# Mutating a nanobody against heat shock protein HspQ

The target is heat shock protein HspQ from Pectobacterium atrosepticum: MIISKFGLGQQIRHKLLGFPGVIIDIDPEYSLETPTWEEISGNDTPRSEPWYHVVMEDNEGQPMHTYLAEAHLMKEELSEHDHPSLNELAEVIQRRAPQLRH

The starting nanobody, numbered sequentially rather than by an antibody scheme: QVQLVESGGGLVQAGGSLRLSCAASGSGVSSYPMGWYRQAPGKQRELVAAITSSGRTNYADSVKGRFTISRGNAKNTVYLQMNSLSVEDTAVYYCAAIRFARDSSGIFHIDEVYWGQGTQVTVSS

A model of the two together, with the target as the first chain:
Amino acid sequence: MIISKFGLGQQIRHKLLGFPGVIIDIDPEYSLETPTWEEISGNDTPRSEPWYHVVMEDNEGQPMHTYLAEAHLMKEELSEHDHPSLNELAEVIQRRAPQLRH
Amino acid sequence: QVQLVESGGGLVQAGGSLRLSCAASGSGVSSYPMGWYRQAPGKQRELVAAITSSGRTNYADSVKGRFTISRGNAKNTVYLQMNSLSVEDTAVYYCAAIRFARDSSGIFHIDEVYWGQGTQVTVSS
Repeated sequence: MIISKFGLGQQIRHKLLGFPGVIIDIDPEYSLETPTWEEISGNDTPRSEPWYHVVMEDNEGQPMHTYLAEAHLMKEELSEHDHPSLNELAEVIQRRAPQLRH
Repeated sequence: QVQLVESGGGLVQAGGSLRLSCAASGSGVSSYPMGWYRQAPGKQRELVAAITSSGRTNYADSVKGRFTISRGNAKNTVYLQMNSLSVEDTAVYYCAAIRFARDSSGIFHIDEVYWGQGTQVTVSS
């Protein structure tokens, strides 16, 4: 069982780059076949911690699927005025995601 | 290659205003998100404001209402208008441009972050 800081439907922000997003899936470690972990640019990108599938907005405000390491994310408290599409997506996922297991 | 050159830093009294500029050159940079970041002594570099090529913005909570990021018509220059400055705004301010690359499965990754050299902003009381 992985211990992740963030959950499905949670809104987050990239710590340095400032882009907001919504978590749509969680991997316990880097899990993509291509690009491999070694092919990703950037320093100190940890392999052995949770990696998140995150929907962000592109230059036109459209959904953009990204894949981001836990170490680079922080909790986001979005106002609905700032990112209504992301707020709506977060709400849909949170309503569908189970909060208890058994 | 992408090169970023900041200008407009300097010494300003608290309550004053300053305008930073960042000129970007390089293939494709007009389509990249760009932003301003700052680093005070002994602290980590932090987001101040970011803007997409289409003009969507976001701001750190600490600067909302005081700072405004904007982008020139050709989209290769970004500006930071800094109003109501306080001593807590003292830092080196960096411009950055962020390139995303899409993999064969359609997932975007941050491919490169380009940084400028930084410009010092000092707010005196």

All structures and effects on binding here are computed predictions, presumably reasonable guesses but not measurements.

## R56K, I98V and V113R

The mutant combining R56K, I98V and V113R leaves predicted binding about the same. In CDR2, R56 only grazes the target around E57, whereas K56 hydrogen bonds to the backbone of target D82. In CDR3, V98 touches target L16 as well as L17, and R113 also reaches L16. These added contacts bring no net benefit, so the starting design remains the parent sequence.

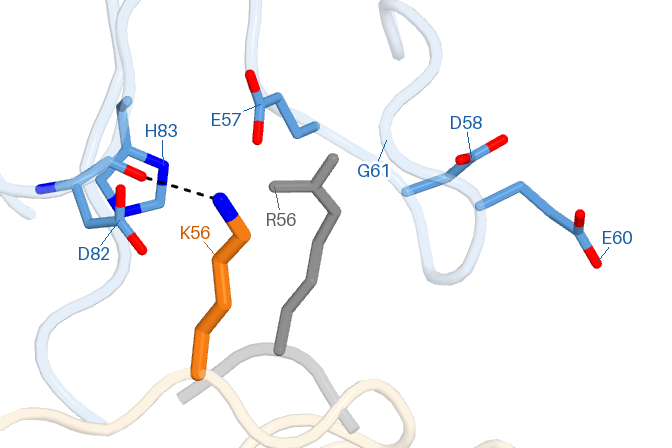
R56K near target E57, D58 and D82, with the old side chain in gray, the new one in orange and target residues in blue. In every panel, a dashed line is a polar contact in that particular model; the text counts only contacts that most of the models share.

## F108Y

F108Y, in CDR3, is expected to help. Both rings rest on target M64, while the main chain hydrogen bonds to the backbone of target H65 and Y67, as paired strands do. Tyrosine adds a hydroxyl but no new contact, so the contacts do not explain the gain. F108Y joins the parent sequence.

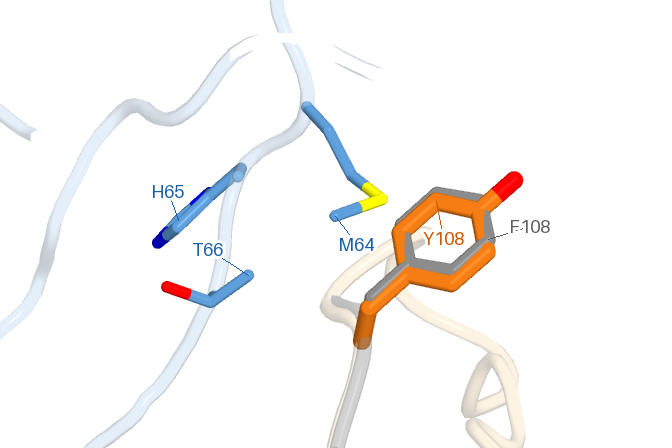
F108Y beside target M64, H65 and T66.

## P33I, T52S and R56N

With P33I in CDR1 and T52S and R56N in CDR2, the modelled interaction is essentially unchanged. The nanobody shifts, leaving I33 at the edge of target N59. Position 52 loses its packing on target F19, and position 56 trades a salt bridge with target E57 for a hydrogen bond to target E60. Gains and losses seem to cancel, and the mutations are not kept.

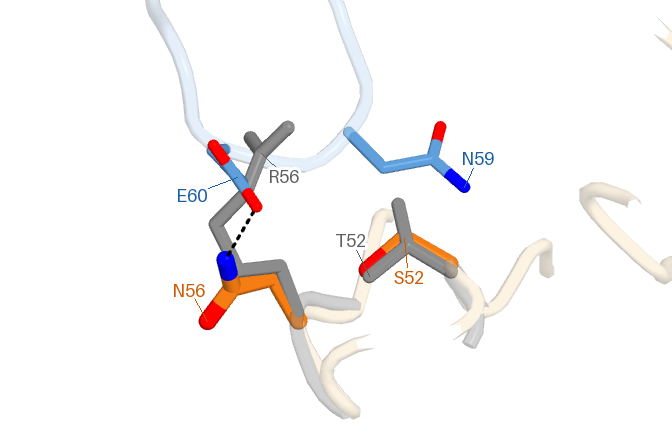
R56N and T52S near target N59 and E60, with the old binder laid onto the new pose.

## R56K, I107H and H109I

R56K, I107H and H109I together give a far poorer predicted binder. In the parent sequence, I107 lies across target H65, T66 and Y67, H109 touches target P35 and Y67, and R56 pairs with target E57. The mutant cannot be placed reliably and is dropped. Since R56K is tolerated in an earlier combination, the CDR3 mutations are the likelier cause.

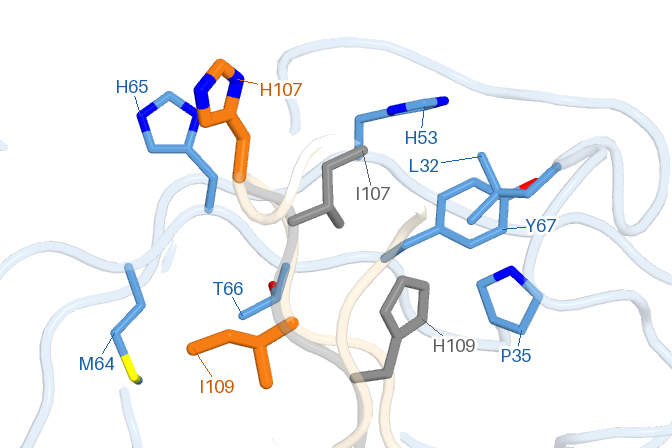
H109I and I107H with target P35, H65, T66 and Y67.

## H109F

On its own, H109F makes little difference to predicted binding. Phenylalanine keeps the histidine's contacts with target P35 and Y67 and adds target Y30, L32 and I40. This largely hydrophobic patch suits a ring, but lost hydrogen bonds elsewhere, including binder N58 to target R13, may offset the extra packing. The parent sequence stays as it is.

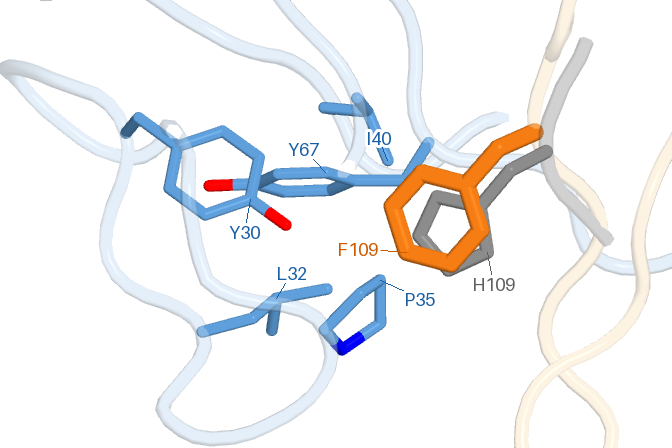
H109F among target Y30, L32, P35, I40 and Y67.

## I51Y

The CDR2 mutation I51Y is expected to hurt. Neither side chain does more than brush target F19, but the neighbors rearrange: binder S53 and S54 lose their hydrogen bonds to target N59, and S53 turns to target E57. The bulky ring probably acts indirectly, by disturbing the loop. I51 is retained.

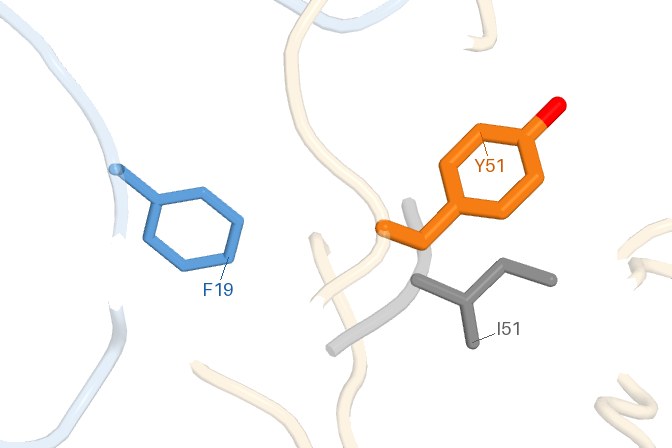
I51Y next to target F19.

## R56Y, I98L and Y108N

Combining R56Y, I98L and Y108N makes the modelled interaction much weaker. The mutant removes the charge that pairs with target E57, reshapes the side chain on target L16 and L17, and replaces the ring on target M64 with a small polar group. No dependable pose emerges, so the loss cannot be traced to any one mutation, and all are discarded.

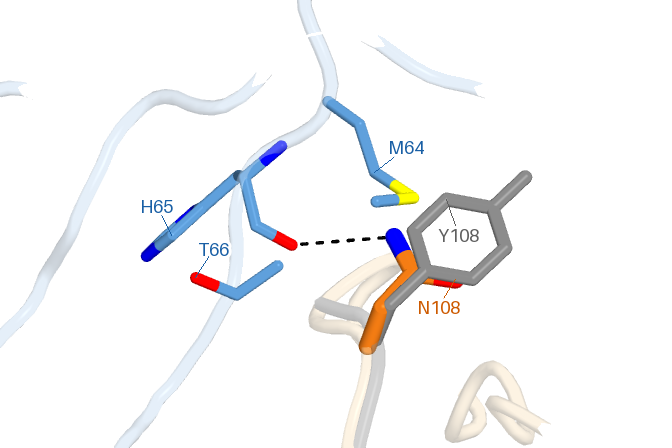
Y108N with target M64, H65 and T66.

## S54G, F100L and E112Y

The mutant carrying S54G, F100L and E112Y is a better predicted binder. In CDR2, G54 gives up the serine's hydrogen bond to the backbone of target N59. In CDR3, L100 stays on target M64 but leaves target L17, which binder I110 now covers. Y112 skims target N43, whereas E112 has no lasting contact.

The contacts offer no clear reason for the gain. Removing a negative charge may suit this acidic target, but no mutation is tested alone. All three enter the parent sequence.

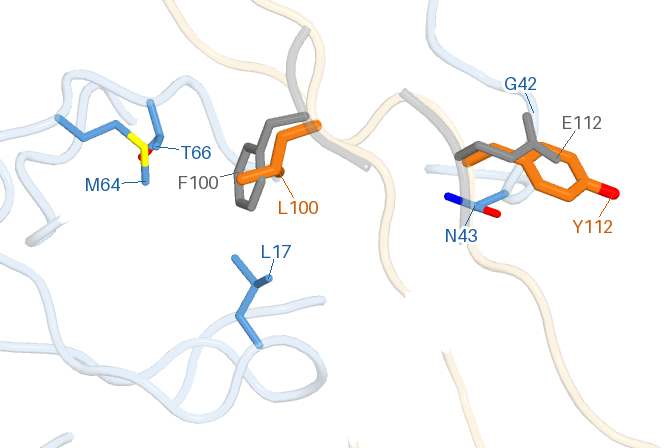
F100L and E112Y with target L17, G42, N43 and M64.

## P33I, A50L and I107A

P33I, A50L and I107A are together expected to hurt badly. I33 largely loses the proline's contact with target L17, while position 50 moves from target F19 to L17. A107 still touches target H65 and T66 but falls short of Y67. Both thinner packing on that strand and a rearranged CDR2 could contribute, and the mutant is set aside.

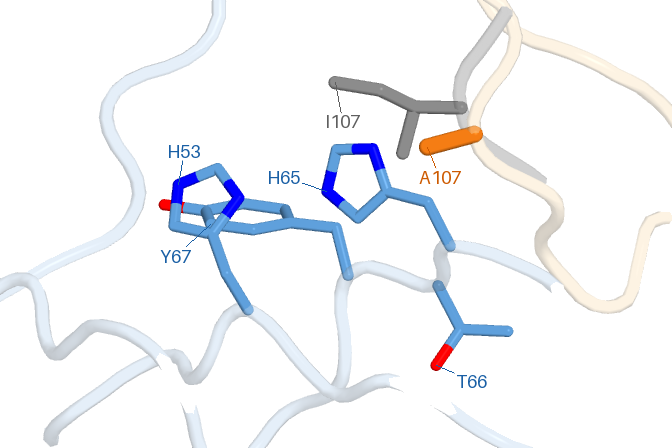
I107A facing target H53, H65, T66 and Y67.

## H109Y

With H109Y, the modelled interaction gets stronger. The ring stays on target P35 and exchanges target Y67 for I40. Nearby, the backbones of binder I110 and D111 gain hydrogen bonds to target N43, although binder L100 and D103 lose some packing. Phenylalanine also reaches I40 without helping, in an earlier parent sequence, so the gain may lie in how tyrosine settles CDR3 against N43. H109Y is carried forward.

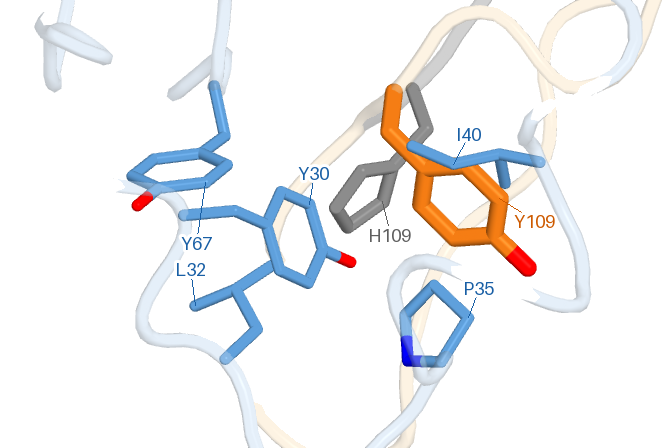
H109Y among target L32, P35, I40 and Y67.

## A101S, D103S and Y108L

Predicted binding holds steady with the CDR3 mutations A101S, D103S and Y108L. Position 101 has no stable target contact either way, and position 103 stays at the fringe of target T34 and P35. L108 reproduces the tyrosine's packing on target M64 and T66 and its backbone pairing, suggesting that a ring is optional here. The parent sequence is unchanged.

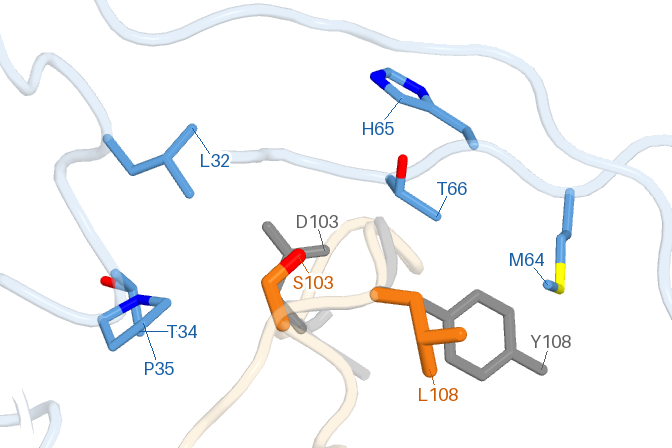
Y108L and D103S with target T34, P35, M64 and T66.

## I107L

I107L yields a poorer predicted binder. Leucine keeps the contacts with target H65, T66 and Y67 and even adds target L32, while binder N58 loses its hydrogen bond to target R13. Isoleucine branches next to the backbone, which favors an extended strand and may help it lie along this part of the target. I107 stays.

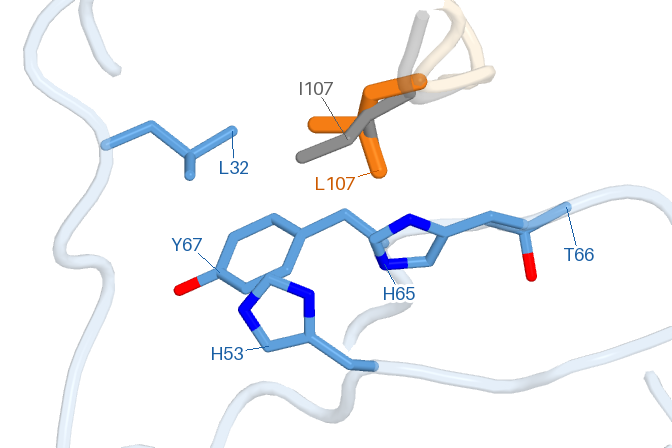
I107L against target L32, H65, T66 and Y67.

## T57A

T57A, in CDR2, is expected to be neutral. Threonine and alanine alike only skim target F19, so there is little direct contact to lose. Some hydrogen bonds to target R13 and N43 disappear, while packing on target L17 and G42 appears. The mutation is not adopted.

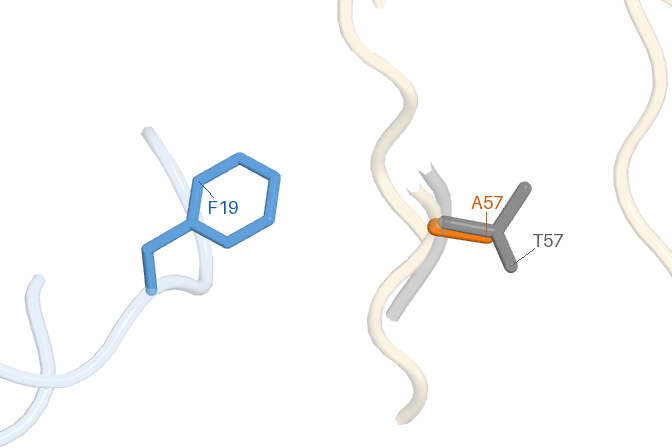
T57A next to target F19.

## R56E

The charge reversal R56E makes the modelled interaction far weaker. Glutamate still lies on target F19, but it hydrogen bonds to target H83 instead of the backbone of target E57. Binder T52 and N58 also lose their bonds to target N59 and R13, respectively.

Repulsion from target E57 and D58 is a plausible cause, and it fits the tolerance of lysine and asparagine in earlier combinations. The parent sequence keeps R56.

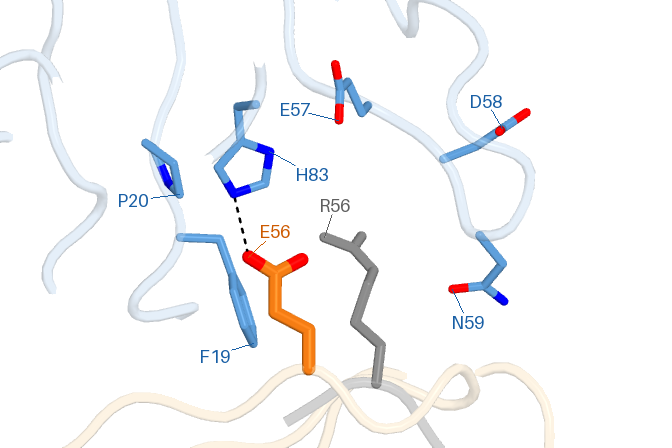
R56E with target F19, E57, D58 and H83.

## Y108F

Y108F restores the original residue and has no appreciable effect on predicted binding. Packing on target M64 and T66 and the backbone pairing with target H65 and Y67 all persist. The earlier benefit of tyrosine may therefore depend on the surrounding sequence. Y108 remains in the parent sequence.

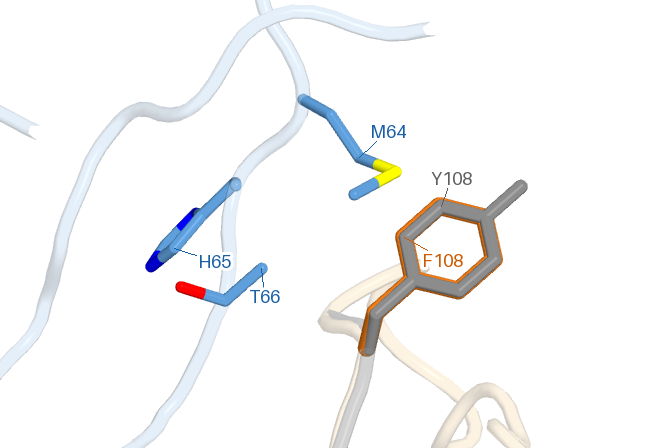
Y108F beside target M64, H65 and T66.

## T52S, I107V and Y112P

T52S, I107V and Y112P give a predicted binder on a par with the parent sequence. The pose moves, and S52 loses the threonine's contacts with target F19 and N59. V107 holds target H65 and T66 but not Y67, and P112 only grazes target S41. Valine branches as isoleucine does, which may be why it is tolerated. None of these mutations is kept.

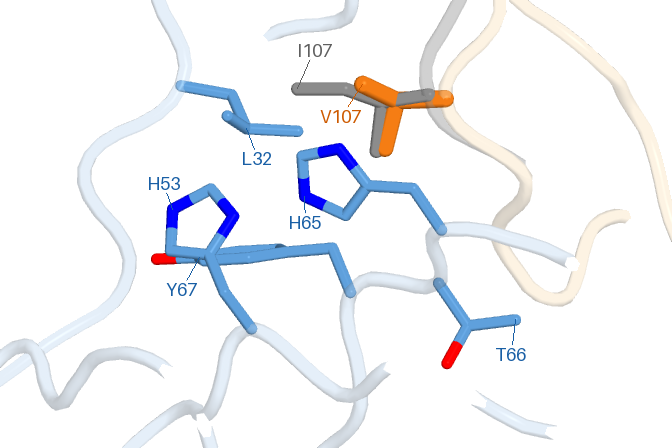
I107V facing target H65, T66 and Y67.

## Y112K

Y112K is expected neither to help nor to hurt. Tyrosine makes only glancing contact with target G42 and N43, and lysine finds no steady partner. The CDR3 backbone loses its hydrogen bonds to N43, so these appear dispensable, perhaps offset by new packing on target G18 and E57. The parent sequence retains Y112.

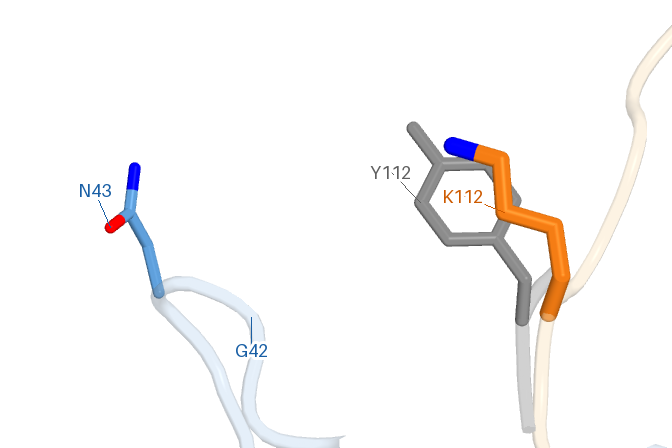
Y112K near target G42 and N43.

## R56L, N58Y and I107Y

The mutant with R56L, N58Y and I107Y is a much poorer predicted binder. In the parent sequence, N58 hydrogen bonds to target R13 and the backbone of target G18, R56 lies on target F19, and I107 fits against target H65 to Y67. Large rings may crowd these sites, but without a trustworthy pose for the mutant this remains a guess. It is dropped.

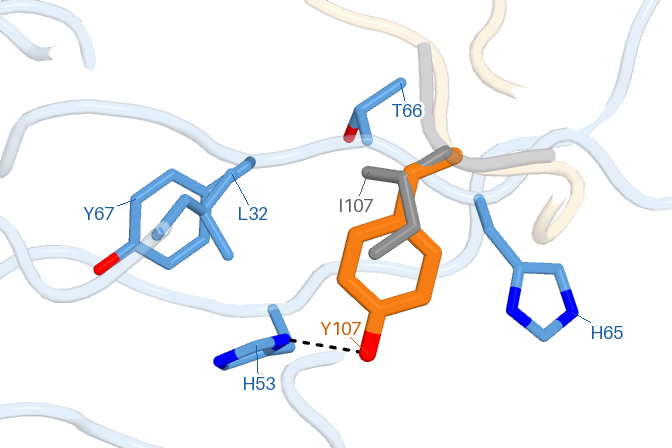
I107Y with target L32, H53, H65, T66 and Y67.

## R56M, T57F and Y109I

R56M, T57F and Y109I sharply weaken the modelled interaction. M56 packs against target F19 and N59 but lacks the arginine's bond to the backbone of target E57, while F57 hardly engages F19. I109 keeps target P35 and I40 and adds Y30, yet binder I107 loses target T66, and binder I110 and D111 release target N43. Either loop could be responsible, and the mutant is not carried forward.

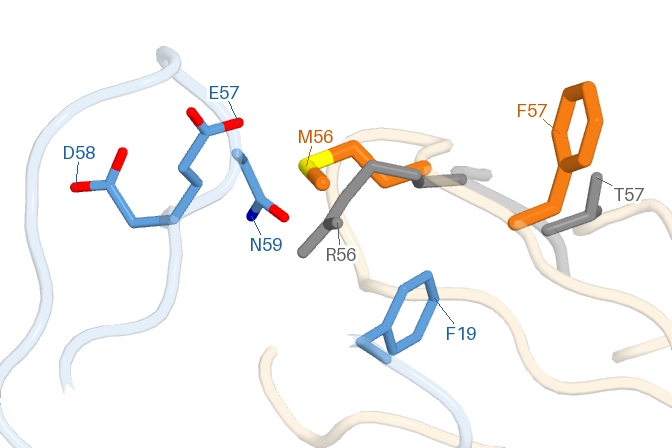
R56M and T57F near target F19, E57, D58 and N59.

## The resulting design

The best design carries S54G, F100L, F108Y, H109Y and E112Y. It is a far better predicted binder than the starting nanobody, and its interface is modelled with confidence.

Its sequence is: QVQLVESGGGLVQAGGSLRLSCAASGSGVSSYPMGWYRQAPGKQRELVAAITSGGRTNYADSVKGRFTISRGNAKNTVYLQMNSLSVEDTAVYYCAAIRLARDSSGIYYIDYVYWGQGTQVTVSS

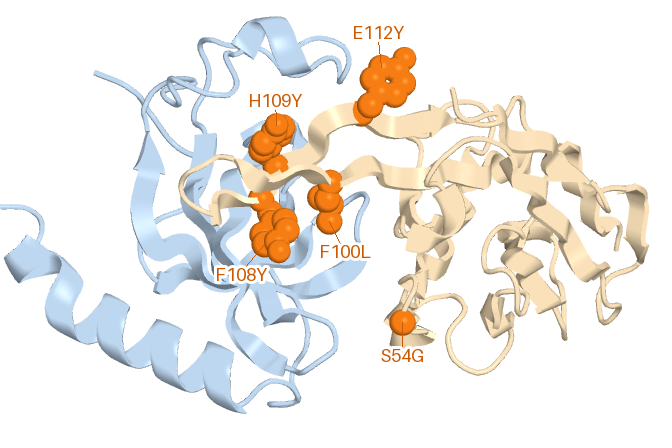
The whole final complex, with the target in pale blue, the binder in pale orange and side chains that differ from the start as orange spheres.

## What HspQ wants from a binder

The predictions favor a CDR3 that runs along the target strand from M64 to Y67. Binder position 107 suits isoleucine, with valine tolerated in one combination. Position 108 pairs through its backbone and accepts a sizeable hydrophobic side chain, whether tyrosine, phenylalanine or leucine. At 109, tyrosine is favored against target P35 and I40. G54, L100 and Y112 are favored only as a set, and lysine does about as well at 112.

The other side of the modelled interface centers on target L16 to F19. Binder P33, Y37, I98 and W115 supply hydrophobic surface for target L16 and L17. In CDR2, T52, R56 and N58 combine packing on target F19 with hydrogen bonds to target N59, E57 and R13, respectively. Position 56 appears to prefer a positive or neutral polar side chain.

The predictions argue against glutamate at binder position 56, tyrosine at 51 and leucine at 107, each tested alone. Hydrophobic residues at 56, asparagine at 108, isoleucine at 109, and alanine, histidine or tyrosine at 107 are also suspect, though they appear only in combinations. Extra contacts alone are a poor guide: the predictions seem to favor the appropriate shape along the target strand and a compatible charge beside its acidic residues.